# Side-chain replacements in a minibinder against a DUF1486 protein

## The starting design and its pose

The target is a DUF1486-containing protein from Pirellulaceae, possibly a single domain of it, and the binder is an 80-residue minibinder. All structures and binding effects described here are computed predictions, not measurements.

Target sequence: MRWFEEVWNQRRTETIDEFLTEDSIAETDNGVLRGPDEFKQQVHAPMLDAFPDLHVDVEGTVTEDDSVVIRWIATGTHQGDGLGIKATGRPVQFRGVTWHRFKNDKLIGGGDYWSQDSLRRQLQDTRQ

Starting design: SPADNLSPAEKAEIRADLEWMAARLKELAGEIADLEDLLENHPGEISKHERAIAEFLLDNHREDYPGTQAEYDRAAALLQ

Predicted starting complex, target first:
């Protein structure tokens, strides 16, 4: 709960430092990230640059042992180029799921999976 | 016809988009089939949290398929 509210809705990078260690692993479409600085630079900052008004609502969770799977909906307006697509000014909504694995109250691994096809269509659909 | 108002470069771009979308539709169909097989026929091979991720991916792909098909159909109509 704190992760999405503080990291994504409140833009608190110090919460990233609180949750992640230098050995924490995040799997992404572009490979594996290690530690809080790579997450900040390659995930957090680009996403918030693209959608400065990004807001994430948690829809539900599944907890098993040291893993939490969180389903969420994000909304925002495409106002920056941070995802490699020139800002379009278009509103977006996309769903995702996040897997977090914990050890000793630290987020040591995980990944984010979201509807990238739907997001791409919302930003690039100019044919009517 | 709508195609009469398009340049050769515009038509080529639309054809490239159609090829990409056709390939994407095949990929989505395959991923849907694989996830359906996993969830229906191999439930004991995945943990509870893996099942939650697989269920999300299946739901997402099932939404993306008709969305991409509709995008394909609109683009194809521009060439007729």
């Amino acid at each position: 709960m704190r992760w999405f509210e503080e990291v994504w809705n409140q833009r608190r990078t110090e919460t990233i430092d609180e949750f992640l260690t230098e050995d924490s692993i995040a799997e992404t479409d572009n490979g594996v990230l290690r530690g809080p600085d790579e997450f900040k630079q390659q995930v957090h900052a680009p996403m918030l640059d693209a959608f400065p008004d990004l807001h994430v609502d948690v829809e539900g969770t599944v907890t098993e042992d040291d893993s939490v799977v969180i389903r969420w909906i994000a909304t925002g307006t495409h106002q920056g180029d941070g995802l490699g697509i020139k800002a379009t000014g278009r509103p977006v909504q996309f769903r995702g799921v996040t897997w977090h694995r914990f050890k000793n109250d630290k987020l040591i691994g995980g990944g984010d999976y979201w509807s990238q096809d739907s997001l791409r269509r919302q930003l690039q659909d100019t044919r009517q | 016809s709508p195609a009469d108002n398009l340049s050769p470069a515009e038509k080529a771009e639309i054809r490239a988009d159609l090829e990409w979308m056709a390939a994407r539709l095949k990929e989505l169909a395959g991923e849907i089939a694989d996830l359906e097989d996993l969830l229906e026929n191999h439930p004991g091979e995945i943990s509870k949290h893996e099942r939650a991720i697989a269920e999300f991916l299946l739901d997402n792909h099932r939404e993306d398929y008709p969305g991409t098909q509709a995008e394909y159909d609109r683009a194809a109509a521009l060439l007729q």

The binder's helix 2 lies across the target's strands and continues to a target helix. Binder residues Lys48, His49, Ala52 and Ile53 cover the target's Val62, Glu64, Ser67, Val69 and Trp99, while the binder's Phe56 rests on target Arg95, Gly96, Val97 and Tyr113. Further along, binder Asn60 meets target Ser115, and binder Asp64, Thr68 and Glu71 approach target Arg121. From binder helix 1, Asp17, Trp20 and Arg24 engage the target's Arg127, Arg120 and Asp117, respectively.

Every replacement is made in the binder. Each design is compared with the parent sequence, meaning the highest-ranking design up to that point.

## Helix 2 and the target's C-terminal region

With H61K, computed binding goes up. Neither histidine nor lysine at this helix 2 position keeps a steady contact with the target, so the effect is presumably indirect. Elsewhere, binder Asp64 gains a backbone hydrogen bond with target Arg121 and binder Glu71 settles against target Asp125, while binder Asn60 loses its packing on target Ser115. H61K enters the parent sequence.

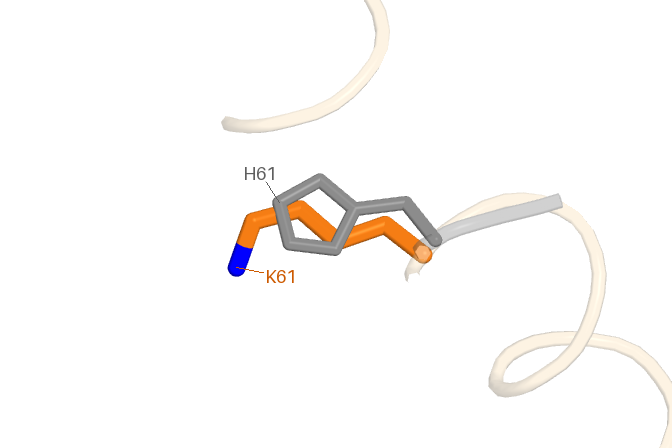
H61K, with the old side chain in gray and the new one in orange; target residues, blue in these close-ups, are too distant to be drawn here. These views use one predicted model apiece and draw its polar contacts as dashes; the text follows the consensus of the predictions, so the two can differ.

The R74Q design ranks lower and is set aside. Binder Arg74 forms a salt bridge with target Asp125, hydrogen-bonds to the backbone of Arg127 and lies against Gln128. Glutamine offers only a hydrogen bond to Gln128, which suggests that this target loop favors arginine's charge and reach.

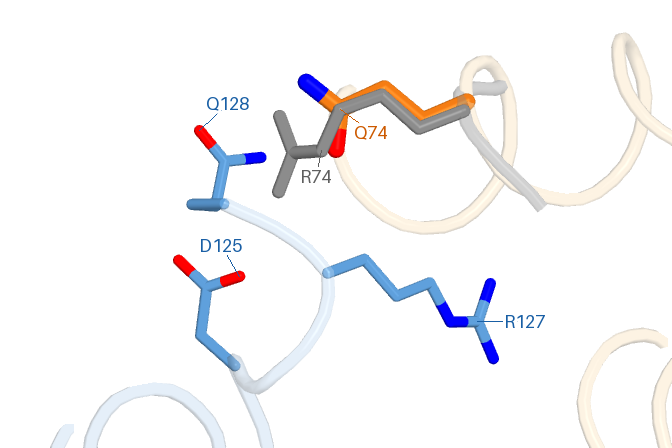
R74Q with target Asp125, Arg127 and Gln128.

D64G leaves predicted binding essentially unchanged and is not adopted. Binder Asp64 forms a salt bridge with target Arg121 but also presses against the like-charged Asp117. Glycine gives up both and keeps the backbone hydrogen bond with Arg121, so the lost attraction and the relieved repulsion may roughly cancel.

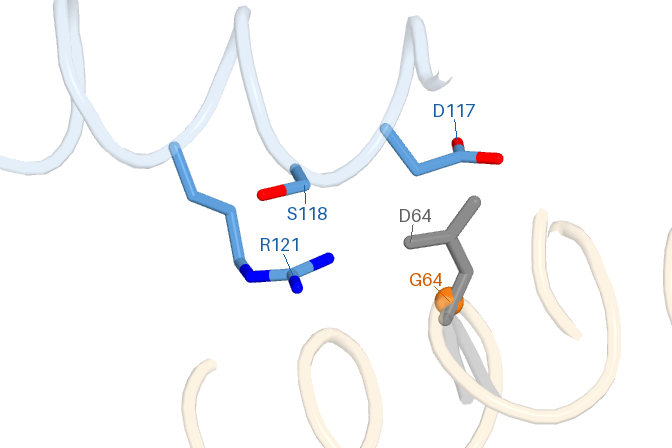
D64G with target Asp117, Ser118 and Arg121.

## The strand surface and the adjoining target helix

Combining D17P, H49R and A75Q brings a large predicted loss, and the parent sequence stands. In the parent, binder Asp17 pairs with target Arg127, binder His49 hydrogen-bonds to target Glu64 and lies on Ser67 and Trp99, and binder Ala75 only grazes target Arg127. The new design cannot be placed reliably on the target. Proline removes a charge and may distort helix 1, but no replacement can be singled out.

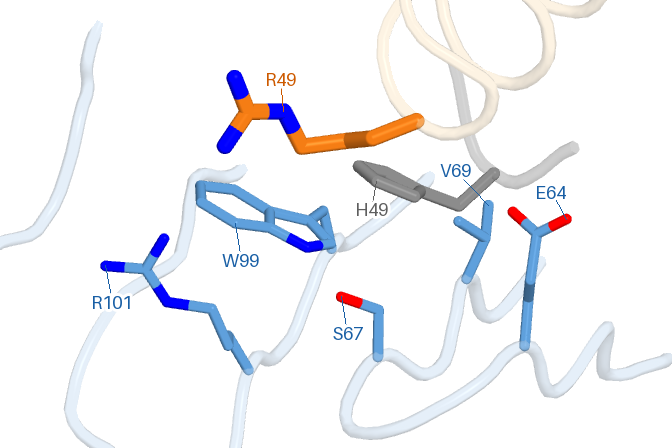
H49R with target Glu64, Ser67, Val69, Trp99 and Arg101.

Computed binding goes down sharply with F56E, which is dropped. The binder's Phe56 ring covers target Arg95, Gly96 and Val97, where the glycine leaves room for a broad, flat side chain. With glutamate, no dependable pose emerges, probably because a carboxylate cannot replace this nonpolar packing and is costly to bury.

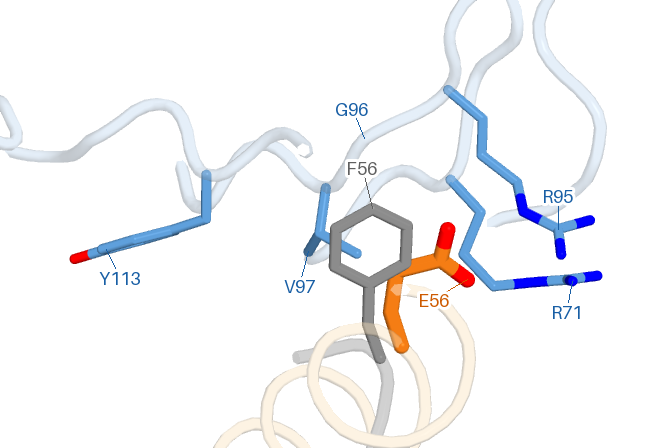
F56E with target Arg71, Arg95, Gly96, Val97 and Tyr113.

The D64F design ranks far lower and is discarded. Its position on the target is uncertain, so no new contacts can be assigned. A phenyl ring may be too bulky for the space that aspartate occupies beside target Asp117 and Arg121.

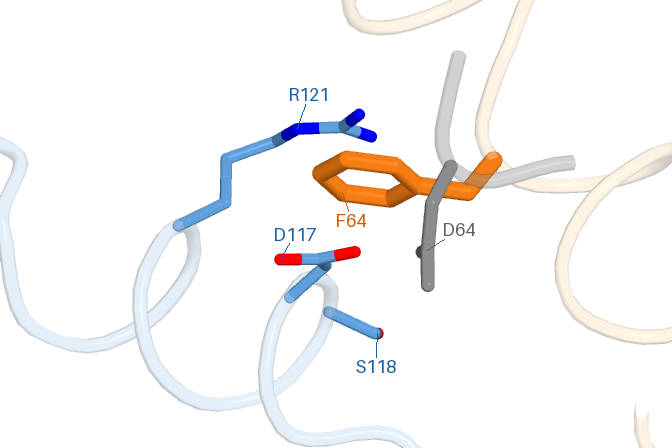
D64F with target Asp117, Ser118 and Arg121.

With D64E, predicted binding is greatly reduced, and the parent sequence keeps Asp64. Glutamate preserves the charge that pairs with target Arg121, yet the model finds no trustworthy arrangement. Since glycine is tolerated, the added length, perhaps bringing the charge nearer target Asp117, is a plausible cause.

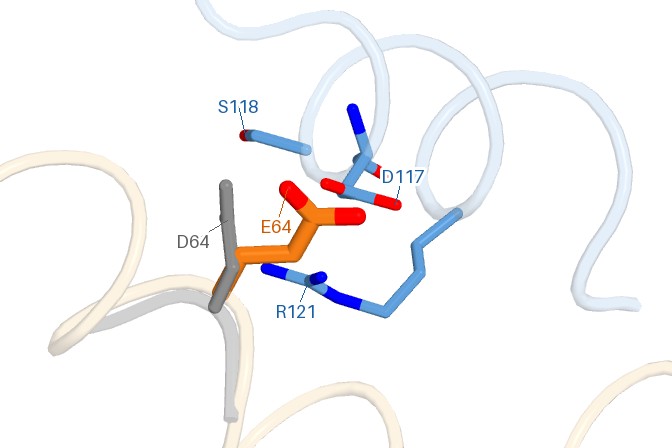
D64E, laid onto the earlier design's pose, with target Asp117, Ser118 and Arg121.

L57K gives a predicted gain and is carried forward. Both leucine and lysine lie against target Tyr113; lysine's hydrocarbon stem can supply this packing while its charged tip stays solvated. Binder Leu28 now reaches target Asp117, and binder Asn60 and Asp64 engage target Ser115, while binder His49, Ala52 and Ile53 lose some strand contacts. The gain may reflect this reseating, since the local contact does not explain it.

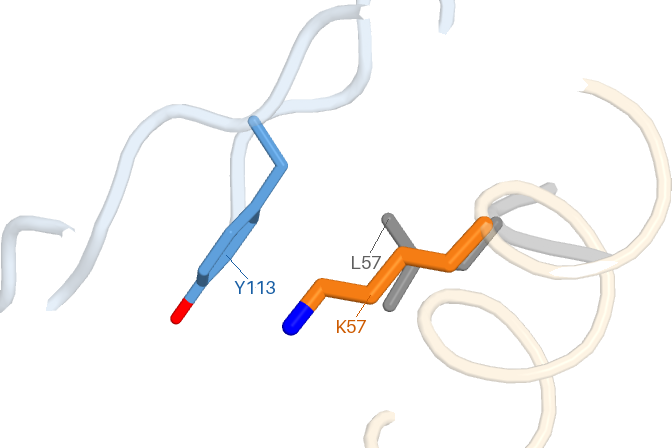
L57K with target Tyr113.

## The charged face of the target helix

E71Y causes a large predicted loss and is not retained. Binder Glu71 forms a salt bridge with target Arg120, despite lying near the acidic Asp125. Tyrosine rests on target Arg121 and Asp125 and hydrogen-bonds to the backbone of Gln124, but these contacts apparently do not make up for the ion pair.

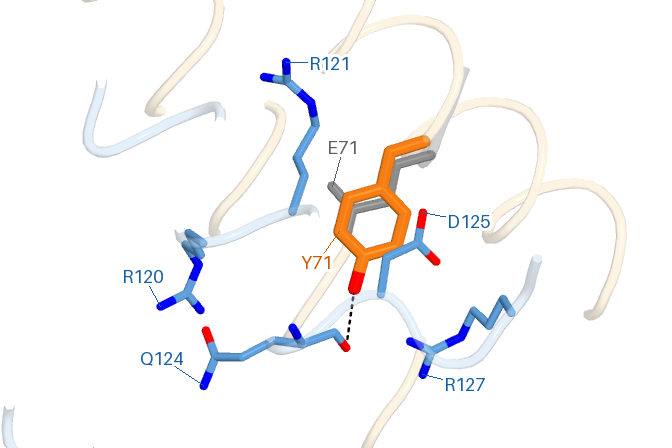
E71Y with target Arg120, Arg121, Gln124, Asp125 and Arg127.

Computed binding goes down with D64S, so aspartate stays. In the current parent, binder Asp64 hydrogen-bonds to target Ser115 as well as pairing with Arg121, whereas serine merely touches Asp117. Those lost polar contacts may account for the result. Glycine's neutral outcome comes from an earlier parent, so the two small residues are not directly comparable.

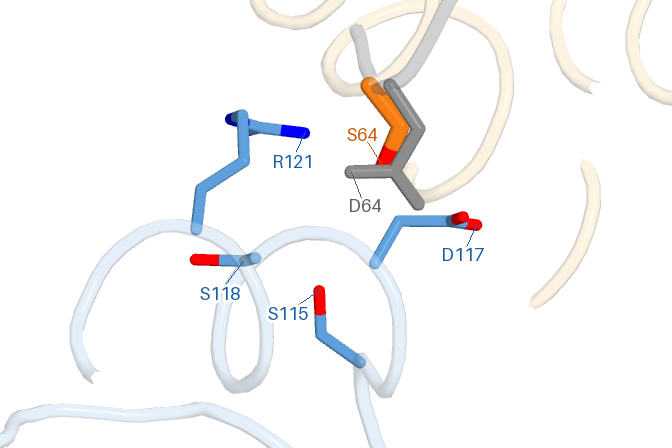
D64S with target Ser115, Asp117, Ser118 and Arg121.

## Both binder helices and the nearby loop

The design carrying H49N, N60S and T68I ranks higher and becomes the parent sequence. Binder His49 lies on target Trp99 in the previous parent, whereas Asn49 makes backbone hydrogen bonds with target Glu64 and Ser67 and touches Val69. A short amide is well suited to exposed strand backbone. Binder Ser60 largely relinquishes asparagine's contact with target Ser115, and binder Ile68 trades threonine's hydrogen bond to target Arg121 for packing against Asp117. The gain belongs to the replacements as a group.

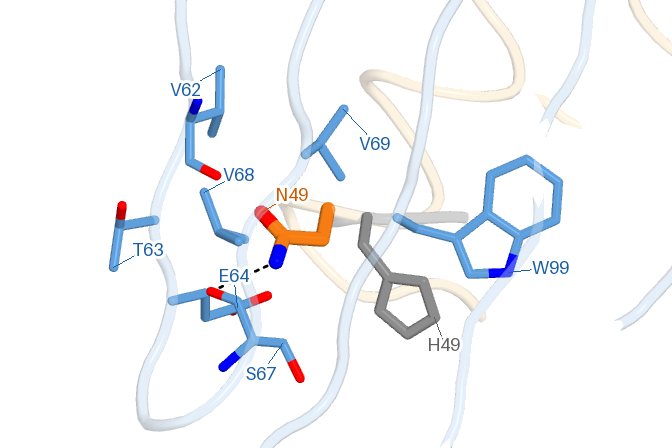
H49N with target Val62, Thr63, Glu64, Ser67, Val68, Val69 and Trp99.

Together, W20Q, R24N and K48Y greatly reduce predicted binding, and none is kept. On binder helix 1, Gln20 loses tryptophan's packing on target Arg120, and Asn24 loses arginine's salt bridge with target Asp117. Binder Tyr48 retains lysine's contact with target Val62 and backbone hydrogen bond with Glu64, but no longer packs against Glu64. The helix 1 losses are a likely cause, although this design does not isolate them.

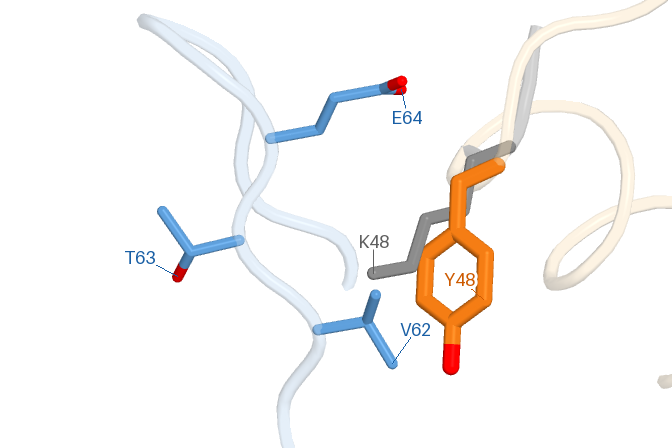
K48Y with target Val62, Thr63 and Glu64.

R24M alone ranks far lower and is set aside. Methionine only brushes target Asp117 and Arg121, and arginine's salt bridge with Asp117 is gone. Binder Asp64 and Glu71 also lose their ion pairs with the target's arginines. Binder Arg24 thus appears to support a wider charge network, perhaps by offsetting target Asp117 next to binder Asp64.

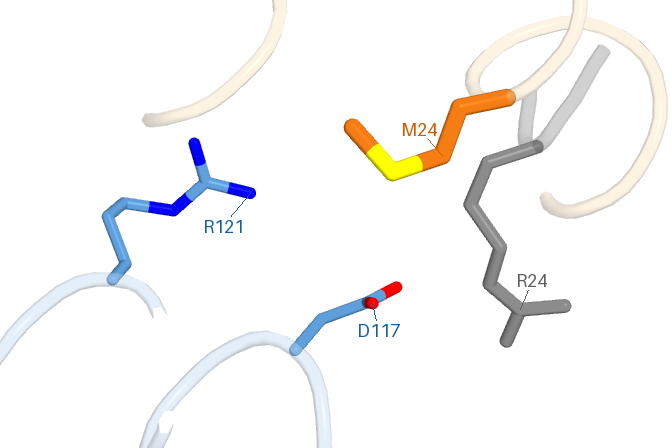
R24M with target Asp117 and Arg121.

Predicted binding is about the same with P43G, and the parent sequence keeps proline. Neither residue has a lasting target contact from this binder loop, and glycine's added flexibility has no evident effect.

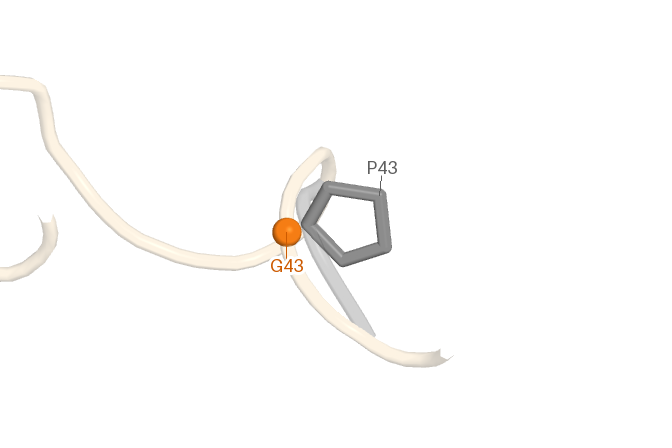
P43G, with no target residue near enough to be drawn.

A predicted loss accompanies W20K, N49V and E71Q, which are not adopted. Binder Lys20 lacks tryptophan's contact with target Arg120, and binder Gln71 still touches target Arg121 and Asp125 but has no salt bridge with Arg120. Binder Val49 spreads over target Val62, Glu64, Ser67 and Val69 while losing the hydrogen bond to the Ser67 backbone. Disengagement from Arg120 may matter, but the individual effects cannot be separated.

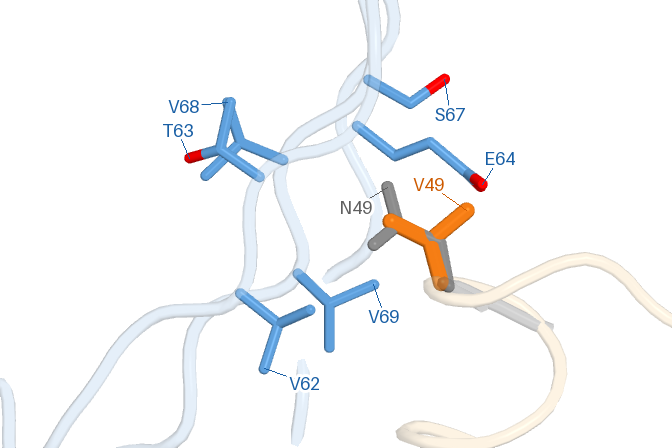
N49V with target Val62, Thr63, Glu64, Ser67, Val68 and Val69.

## The surroundings of target Asp117 and Arg121

With D64H, computed binding goes down steeply, and the parent sequence is retained. Histidine rests on target Ser118, replacing aspartate's contacts with Ser115, Asp117 and Arg121. Binder Arg74 also loses its salt bridge with target Asp125 and comes near the like-charged Arg121. As with phenylalanine and glutamate, a side chain larger than aspartate seems to fit poorly.

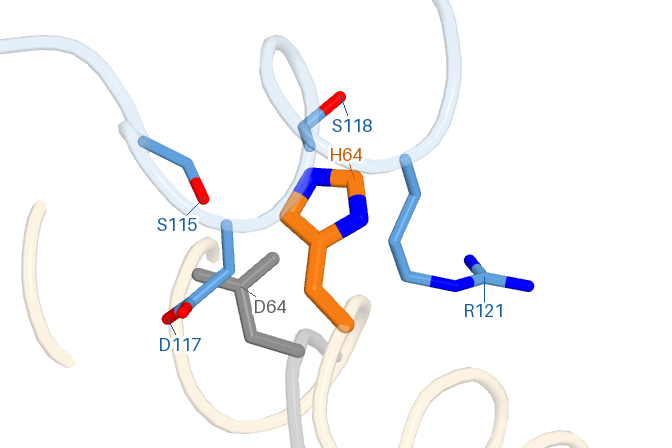
D64H with target Ser115, Asp117, Ser118 and Arg121.

The I68R design ranks lower and is not carried forward. Arginine keeps isoleucine's packing against target Asp117 and adds a salt bridge to it. However, binder Asp17, Trp20 and Asp64 lose their interactions with target Arg127, Arg120 and Arg121, respectively. The new ion pair, and another between binder Glu71 and target Arg121, apparently do not repay this disruption.

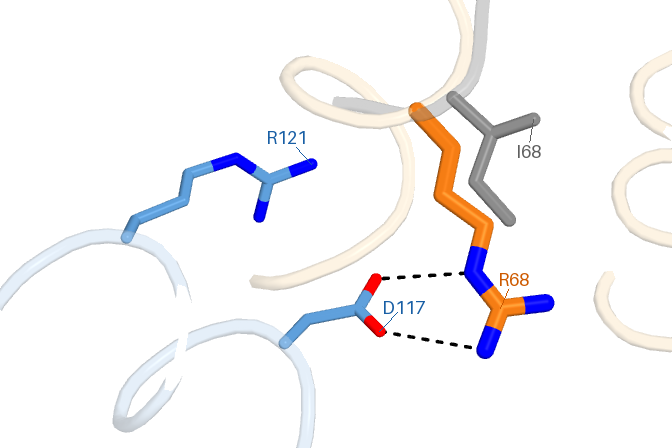
I68R, with the old binder laid onto the new pose, beside target Asp117 and Arg121.

## The final design and the target's preferences

The best design carries H49N, L57K, N60S, H61K and T68I. It ranks far higher than the starting design, and its interface is predicted with confidence.

Final design: SPADNLSPAEKAEIRADLEWMAARLKELAGEIADLEDLLENHPGEISKNERAIAEFKLDSKREDYPGIQAEYDRAAALLQ

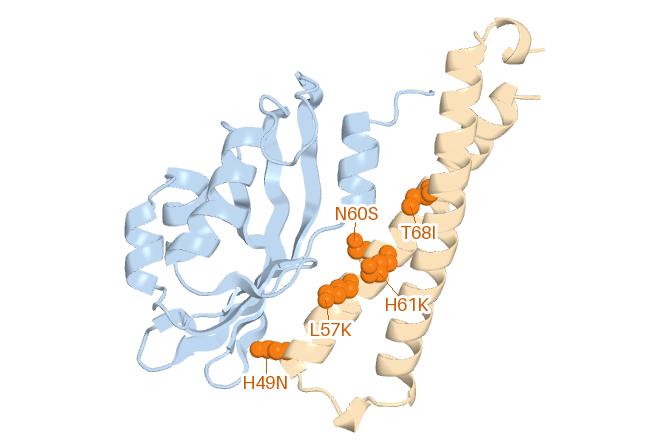
The whole final complex, with the target in pale blue, the binder in pale orange and the side chains that differ from the start as orange spheres.

On the target's strands, the predictions favor an aromatic ring at binder position 56, over target Arg95, Gly96 and Val97, and lysine over leucine at binder position 57, against target Tyr113. Binder Lys48, Asn49 and Ile53 complete this patch, although Asn49, like Ser60 and Ile68, is supported only in combination. Binder Lys61 is favored without a direct contact.

On the target's helix and following loop, the predictions favor complementary charges: binder Arg24 with target Asp117, binder Glu71 with target Arg120, and binder Arg74 with target Asp125. Binder Trp20 and Asp17 also contact this region, but neither is tested alone. Binder position 64 suits aspartate, with glycine tolerated in an earlier parent and serine disfavored in a later one.

The predictions argue against glutamate at binder position 56, side chains larger than aspartate at 64, neutral replacements at 24, 71 and 74, and arginine at 68, where an added salt bridge comes at the expense of established contacts.